Designing a minibinder against stress response protein NhaX

The target is the bacterial stress response protein NhaX: MMRTILLAADGSDPARRAAKWAGDLAAKYDAELVIAHVLVNRKIPEALRRMAEIEHLVEPQPRVRVEPAVGLQLAPVEDVDARLIALLGEKILQDAEMLAREQGAKRVRSLALEGEPAEALVACASQIDADLVVMGRRGLGELGALLLGSVSHKMIQLAPCPVLTVK

The starting design is a 78-residue helical minibinder: HESEEEYEENFKLALELLEKLIEQFGADEPEELKARFKKYFEELGAEEFIEFLKSVLENDDGGNFNRMQQYARIRKNQ

Structure prediction before any mutation:
Amino acid sequence: MMRTILLAADGSDPARRAAKWAGDLAAKYDAELVIAHVLVNRKIPEALRRMAEIEHLVEPQPRVRVEPAVGLQLAPVEDVDARLIALLGEKILQDAEMLAREQGAKRVRSLALEGEPAEALVACASQIDADLVVMGRRGLGELGALLLGSVSHKMIQLAPCPVLTVK
Amino acid sequence: HESEEEYEENFKLALELLEKLIEQFGADEPEELKARFKKYFEELGAEEFIEFLKSVLENDDGGNFNRMQQYARIRKNQ
């Protein structure tokens, strides 16, 4: 009996379509929908950071040189990449929740996970006792020509329950 | 300090690179991305923006291309 559905969301268009499928299934089975996004700690290219500033997703940072012996008015440069990753993750989760609720899902909660995406998602699926994992067939950072993304491939092999991949 | 001719040549090159990225990696809303393209080109400057697009193509970096698309999409939803 389907009681808990895990949706893996990464903001890609397949993942957004997966959110609609997961929302519909959650509504039809009266299941809890848990939406998870894995925050991947990686360096953001300067051009992308500046584009985020242009789009007003983050505030422009003053250019500061952090020197070990200087502690006056200049704070150390914060981890802007981590803040941007977290901000986009929040938006990805909010968008996925909106899409799922539009399909009738009623019991929805969101989780931000850390670590290697497949390992984090497998651990999450086990911890929540998921009956089904729903995810996009490919995610961000994968070529459009690939039939199956690396994360979805690992989930099919390792998840403790059935996996539904959505094109 | 870019001349008018230099601007047009760089803009054409950047557009050609964008079209190649859309063809290679796909774009669900390519007109929305193109609508933001000119602003990125002007505010980053032609050199930096072209270098970014080339780097994405050369390194098969669809993830950074998709992040650029997501920034444009998130703005639309605000």

Binder helices 2, 3 and 4 gather around the target helix bearing L48, M51, I54 and E55, with helix 4 also reaching target G11 and D13. All complexes here are modeled, so structures and outcomes are predictions rather than measurements. Each design edits the binder's parent sequence, the best so far, and is compared with it.

Design 1. What does F25E/R73E do? Prediction: It is predicted to be damaging. In the parent, F25 on helix 1 rests on target L143, and R73 on helix 4 pairs with target D13. The variant has no reliable pose, but glutamates would plausibly suit neither the greasy leucine nor the negative aspartate.

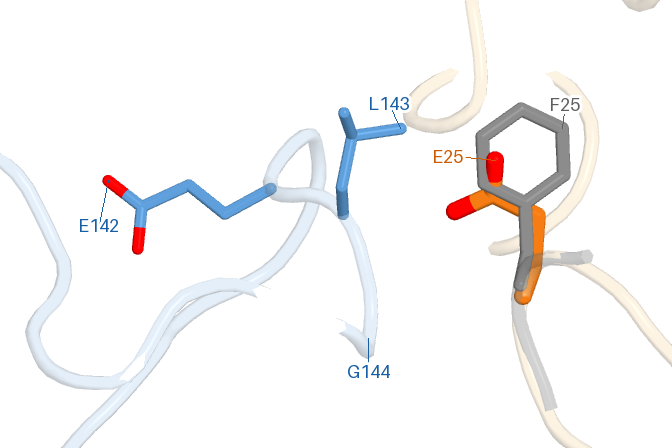
F25E overlaid on the parent's pose near target E142, L143 and G144, with the old side chain gray, the new one orange and target residues blue. These views use one predicted model apiece and draw its polar contacts as dashes; the text follows the consensus of the predictions, so the two can differ.

Design 2. How does F25L/R67F fare? Prediction: The predicted effect is strongly negative. The edits replace the ring against target L143 and a helix 4 arginine lying against target R42 and L48. No dependable pose emerges, so contacts cannot assign blame.

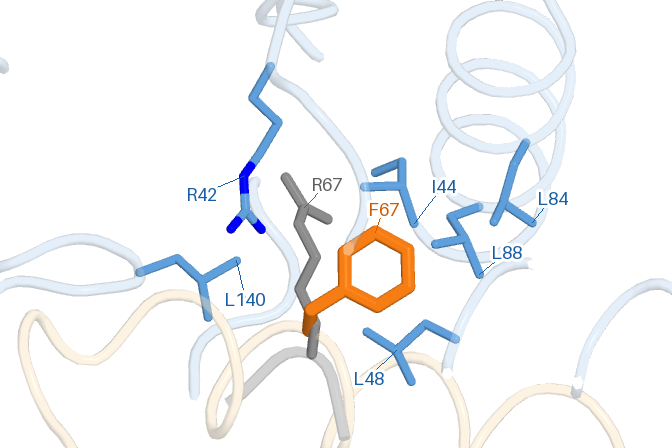
R67F among target R42, I44, L48 and L88.

Design 3. What follows from D28E/E43L? Prediction: The pair is predicted to be neutral. Loop residue 28 still touches target D13, losing both its salt bridge to target R17 and its close like-charge approach to D13, changes that may cancel. L43 keeps the backbone hydrogen bond to target R50 and the packing on I54. The parent stays.

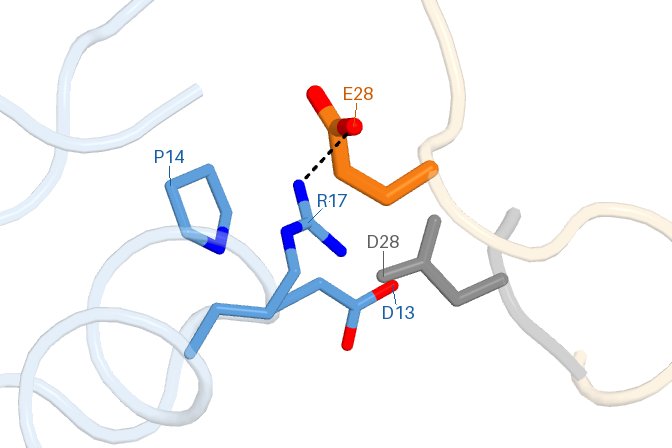
D28E beside target D13, P14 and R17.

Design 4. What about Y40F/L44I/R73A? Prediction: Predicted affinity is much lower, and the pose is uncertain. In the parent, Y40 hydrogen-bonds to target E55, L44 covers target A47, R50, M51 and I54, and R73 pairs with target D13. Losing the hydroxyl, reshaping the leucine or removing the charge could each contribute.

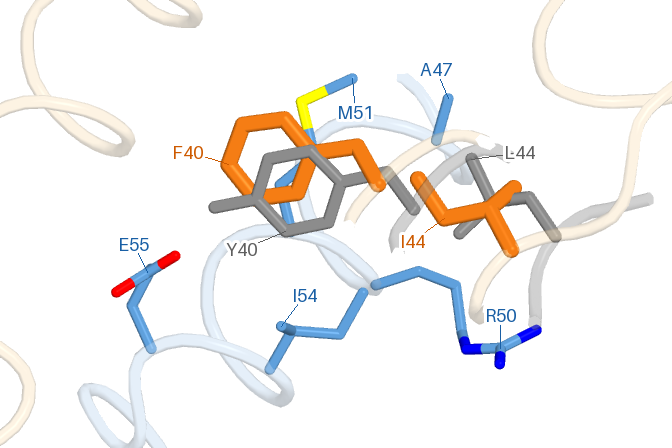
L44I and Y40F facing target M51, I54 and E55.

Design 5. How does E48V/R67F compare? Prediction: It is predicted to be advantageous and becomes the parent sequence. V48 on helix 3 gives up a salt bridge and only grazes target R50. F67 removes a positive charge beside target R42 and adds packing on target I44 and L88, probably a better match for this greasy patch. Since R67F also appeared in design 2, suspicion there shifts toward F25L.

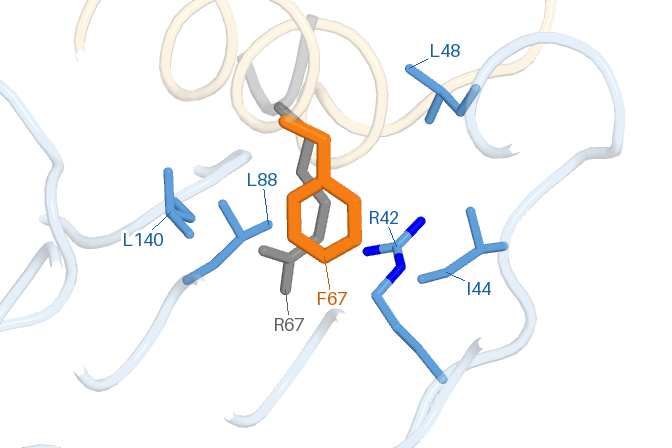
R67F with target R42, I44, L48 and L88.

Design 6. What is the effect of K39S/I74L? Prediction: It is predicted to destabilize the complex greatly. The parent's K39 lies on target I54, and I74 on target L57 and K91. Serine's short reach or leucine's different branching might spoil that packing, but no trustworthy pose shows which.

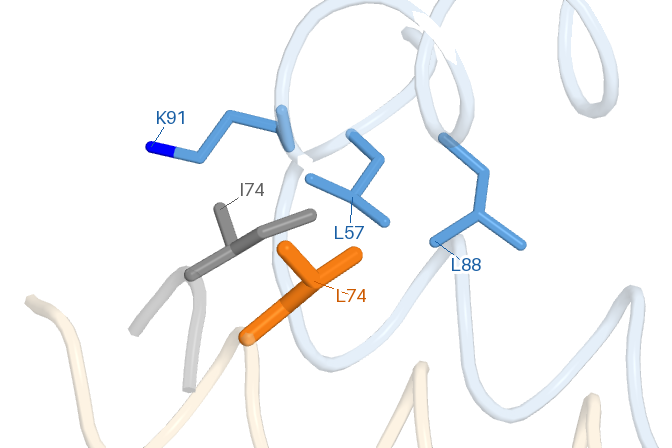
I74L near target L57, L88 and K91.

Design 7. Where does F25T/Y40F/L44V lead? Prediction: It is predicted to be highly deleterious, with no settled pose. F25 only brushes target L143 in this parent, whereas Y40 and L44 both cover target M51 and I54. As in design 4, position 40 loses its hydrogen-bond donor to target E55 and position 44 becomes beta-branched, so these effects remain entangled.

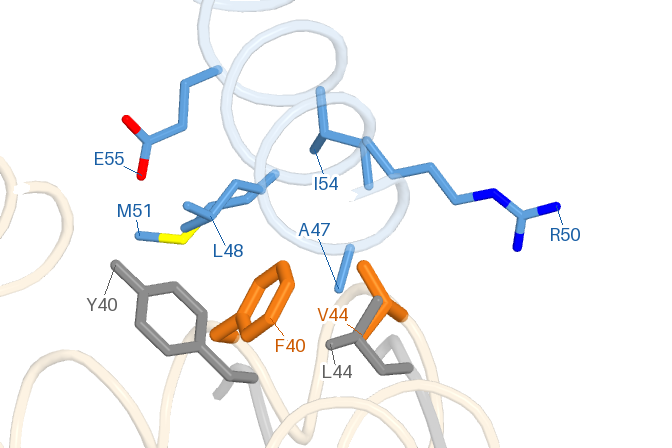
Y40F and L44V opposite target R50, M51, I54 and E55.

Design 8. What does Y40W/V48M/N64S bring? Prediction: The predicted effect is positive, and all these edits are carried forward. W40 keeps tyrosine's packing and hydrogen bond to target E55, which an indole can also donate. The longer M48 reaches target A47. S64 still bonds to target R42 but leaves P45 and L48. Binder D28 also regains a salt bridge to target R17. No single edit can be credited.

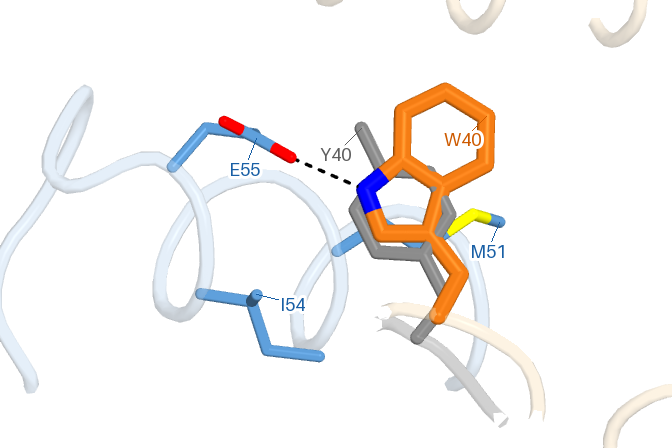
Y40W against target M51, I54 and E55.

Design 9. How does D28Q/Y71M perform? Prediction: Predicted affinity is lower. Q28 hydrogen-bonds to target D13 but lacks the charge to pair with R17. M71 on helix 4 retains target M51, A52 and L57 while losing L48, L84 and L88. Binder N66 and Q70 also lose hydrogen bonds to the backbone of target D10 and G11, suggesting a loosened helix 4.

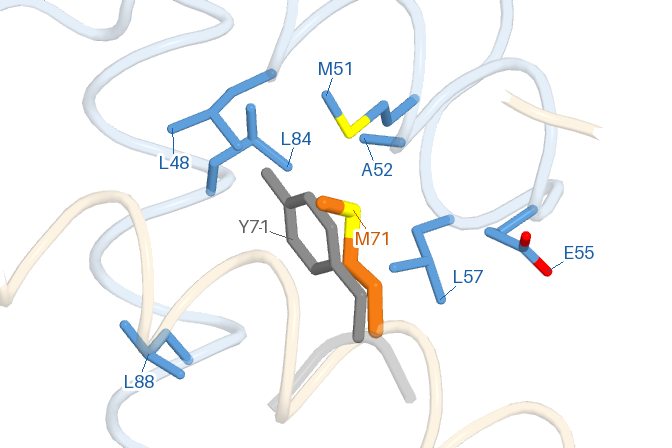
Y71M amid target L48, M51, A52, L57 and L88.

Design 10. What happens with Q24F/D61L? Prediction: It is predicted to be severely damaging. Q24 on helix 1 leaned on target L143, which F24 hardly reaches. In a loop, L61 forfeits the aspartate's salt bridge to target R42, and binder S64 loses its bond to the same arginine. R42 probably prefers polar partners here.

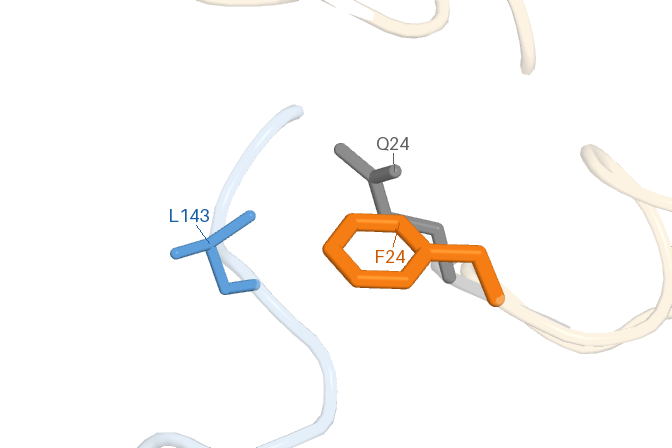
Q24F next to target L143.

Design 11. What comes of Q70N/Y71L? Prediction: It is predicted to stabilize the complex and becomes the parent sequence. The shorter N70 keeps the hydrogen bond to target G11's backbone and adds packing on G11 and L88. L71 covers just target M51 and A52, while binder N66 gains a bond to target S12's backbone. Tyrosine is thus dispensable here, and a closer fit to the target loop may explain the contrast with design 9.

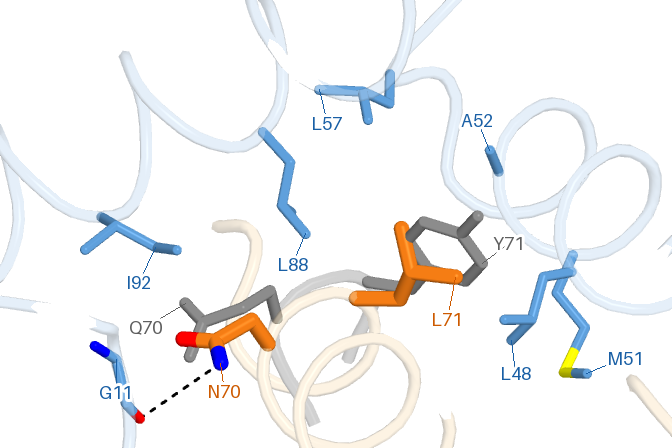
Y71L and Q70N with target G11, M51, A52 and L88.

Design 12. How does F65Y/R75G turn out? Prediction: It is predicted to be beneficial, and both helix 4 edits are kept. Neither residue at 65 touches the target consistently, and G75 abandons arginine's contact with target M98, scarcely meeting E55. These contacts do not explain the gain. It may be indirect, as binder Q69 now hydrogen-bonds to target D13 and I74 packs on target K91.

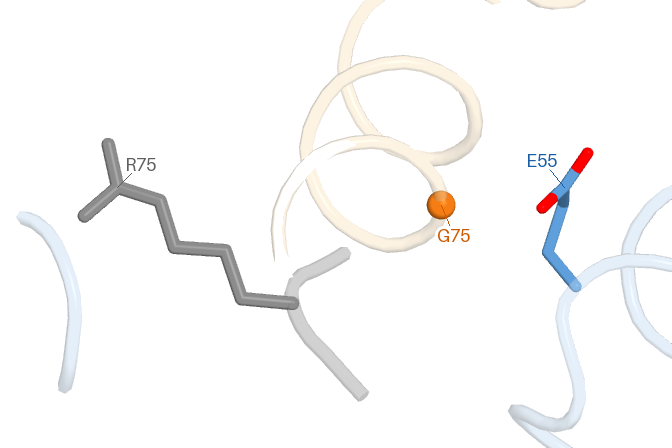
R75G near target E55, with the old binder overlaid on the new pose.

Design 13. What does S64I/N70H do? Prediction: The predicted effect is negative. I64 packs on target R42, P45 and L48 but cannot keep serine's hydrogen bond. H70 leaves target G11 for K91, I92 and D95, and binder N66 loses its bond to target S12. The added packing apparently fails to repay the lost hydrogen bonds.

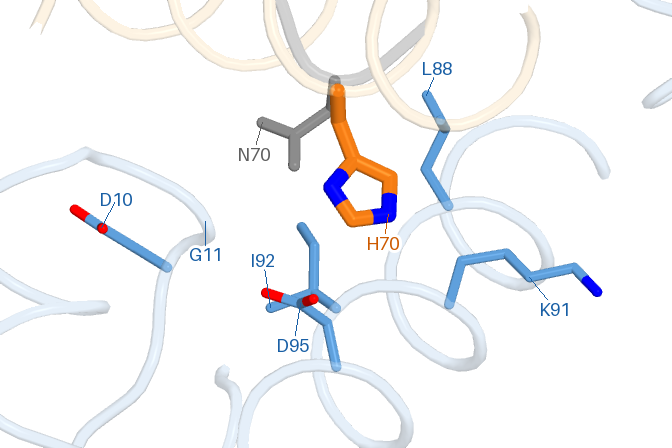
N70H with target G11, K91, I92 and D95.

Design 14. What about E43I/F52K? Prediction: Predicted affinity falls sharply, and no reliable pose is found. The parent's F52 on helix 3 covers target P45, A47, L48 and M51, a nonpolar surface ill suited to lysine. Position 43 tolerated leucine in design 3, so F52K is the likelier cause, though isoleucine could also disturb helix 2.

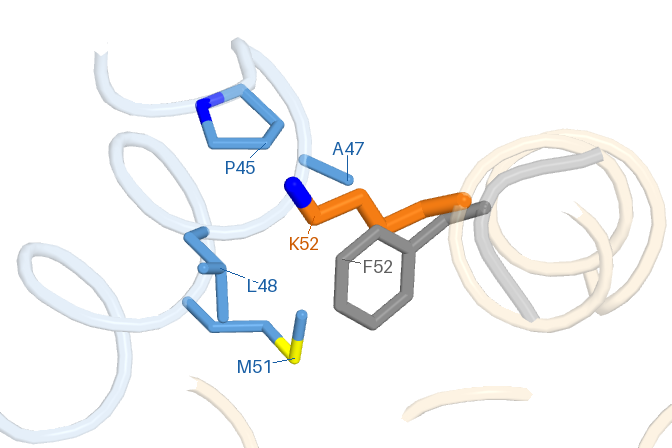
F52K overlaid on the parent's pose beside target P45, A47, L48 and M51.

Design 15. How does R73P/Q78L fare? Prediction: It is predicted to be strongly deleterious. P73 trades the salt bridge to target D13 for contact with K91 and may distort helix 4, where Q69 also releases D13. At the binder's tip, L78 loses glutamine's hydrogen bond to target E55's backbone.

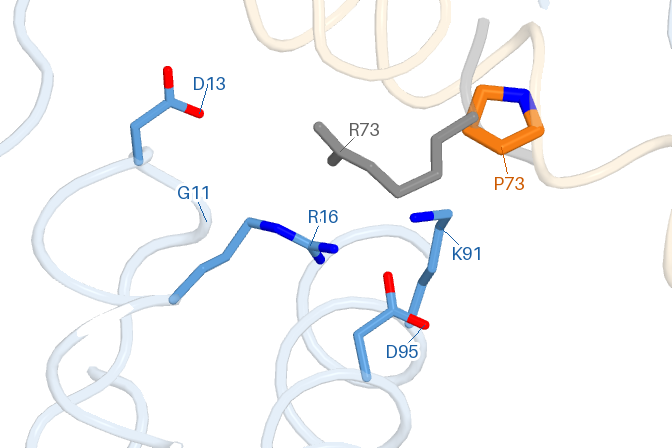
R73P near target D13, R16 and K91.

The best overall is design 12, with a confidently modeled interface and far higher predicted affinity than the start. It carries Y40W/E48M/N64S/F65Y/R67F/Q70N/Y71L/R75G: HESEEEYEENFKLALELLEKLIEQFGADEPEELKARFKKWFEELGAEMFIEFLKSVLENDDGGSYNFMQNLARIGKNQ

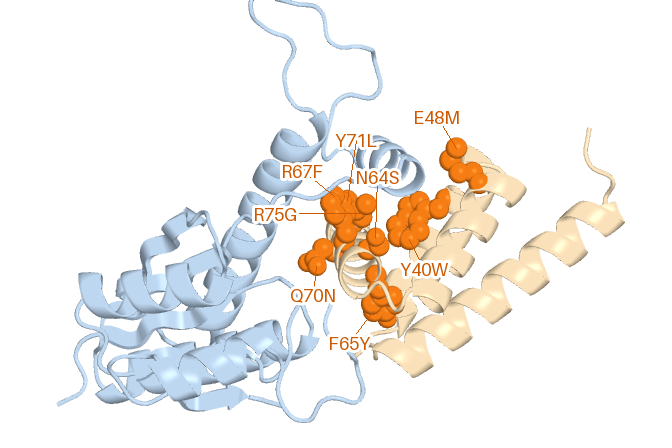
The final complex, with the target pale blue, the binder pale orange and side chains that differ from the start as orange spheres.

The predictions favor a nonpolar center on the target surface around L48 and M51, supplied by binder L44, M48, F52, F67 and L71. Beside it, they favor an aromatic hydrogen-bond donor at binder position 40 for target E55. Around the edge, they favor acidic D28 and D61 for target R17 and R42, a small polar S64 for R42, amides at 66 and 70 for the backbone of target residues 10 to 12, and Q69 and positive R73 for target D13.

Because edits came in groups, the cautions are inferences. The predictions argue against charge at binder position 52, greasy replacements at 61 or 64, and losing the donor at 40 while beta-branching 44. Every design that replaced F25 or R73 also had lower predicted affinity.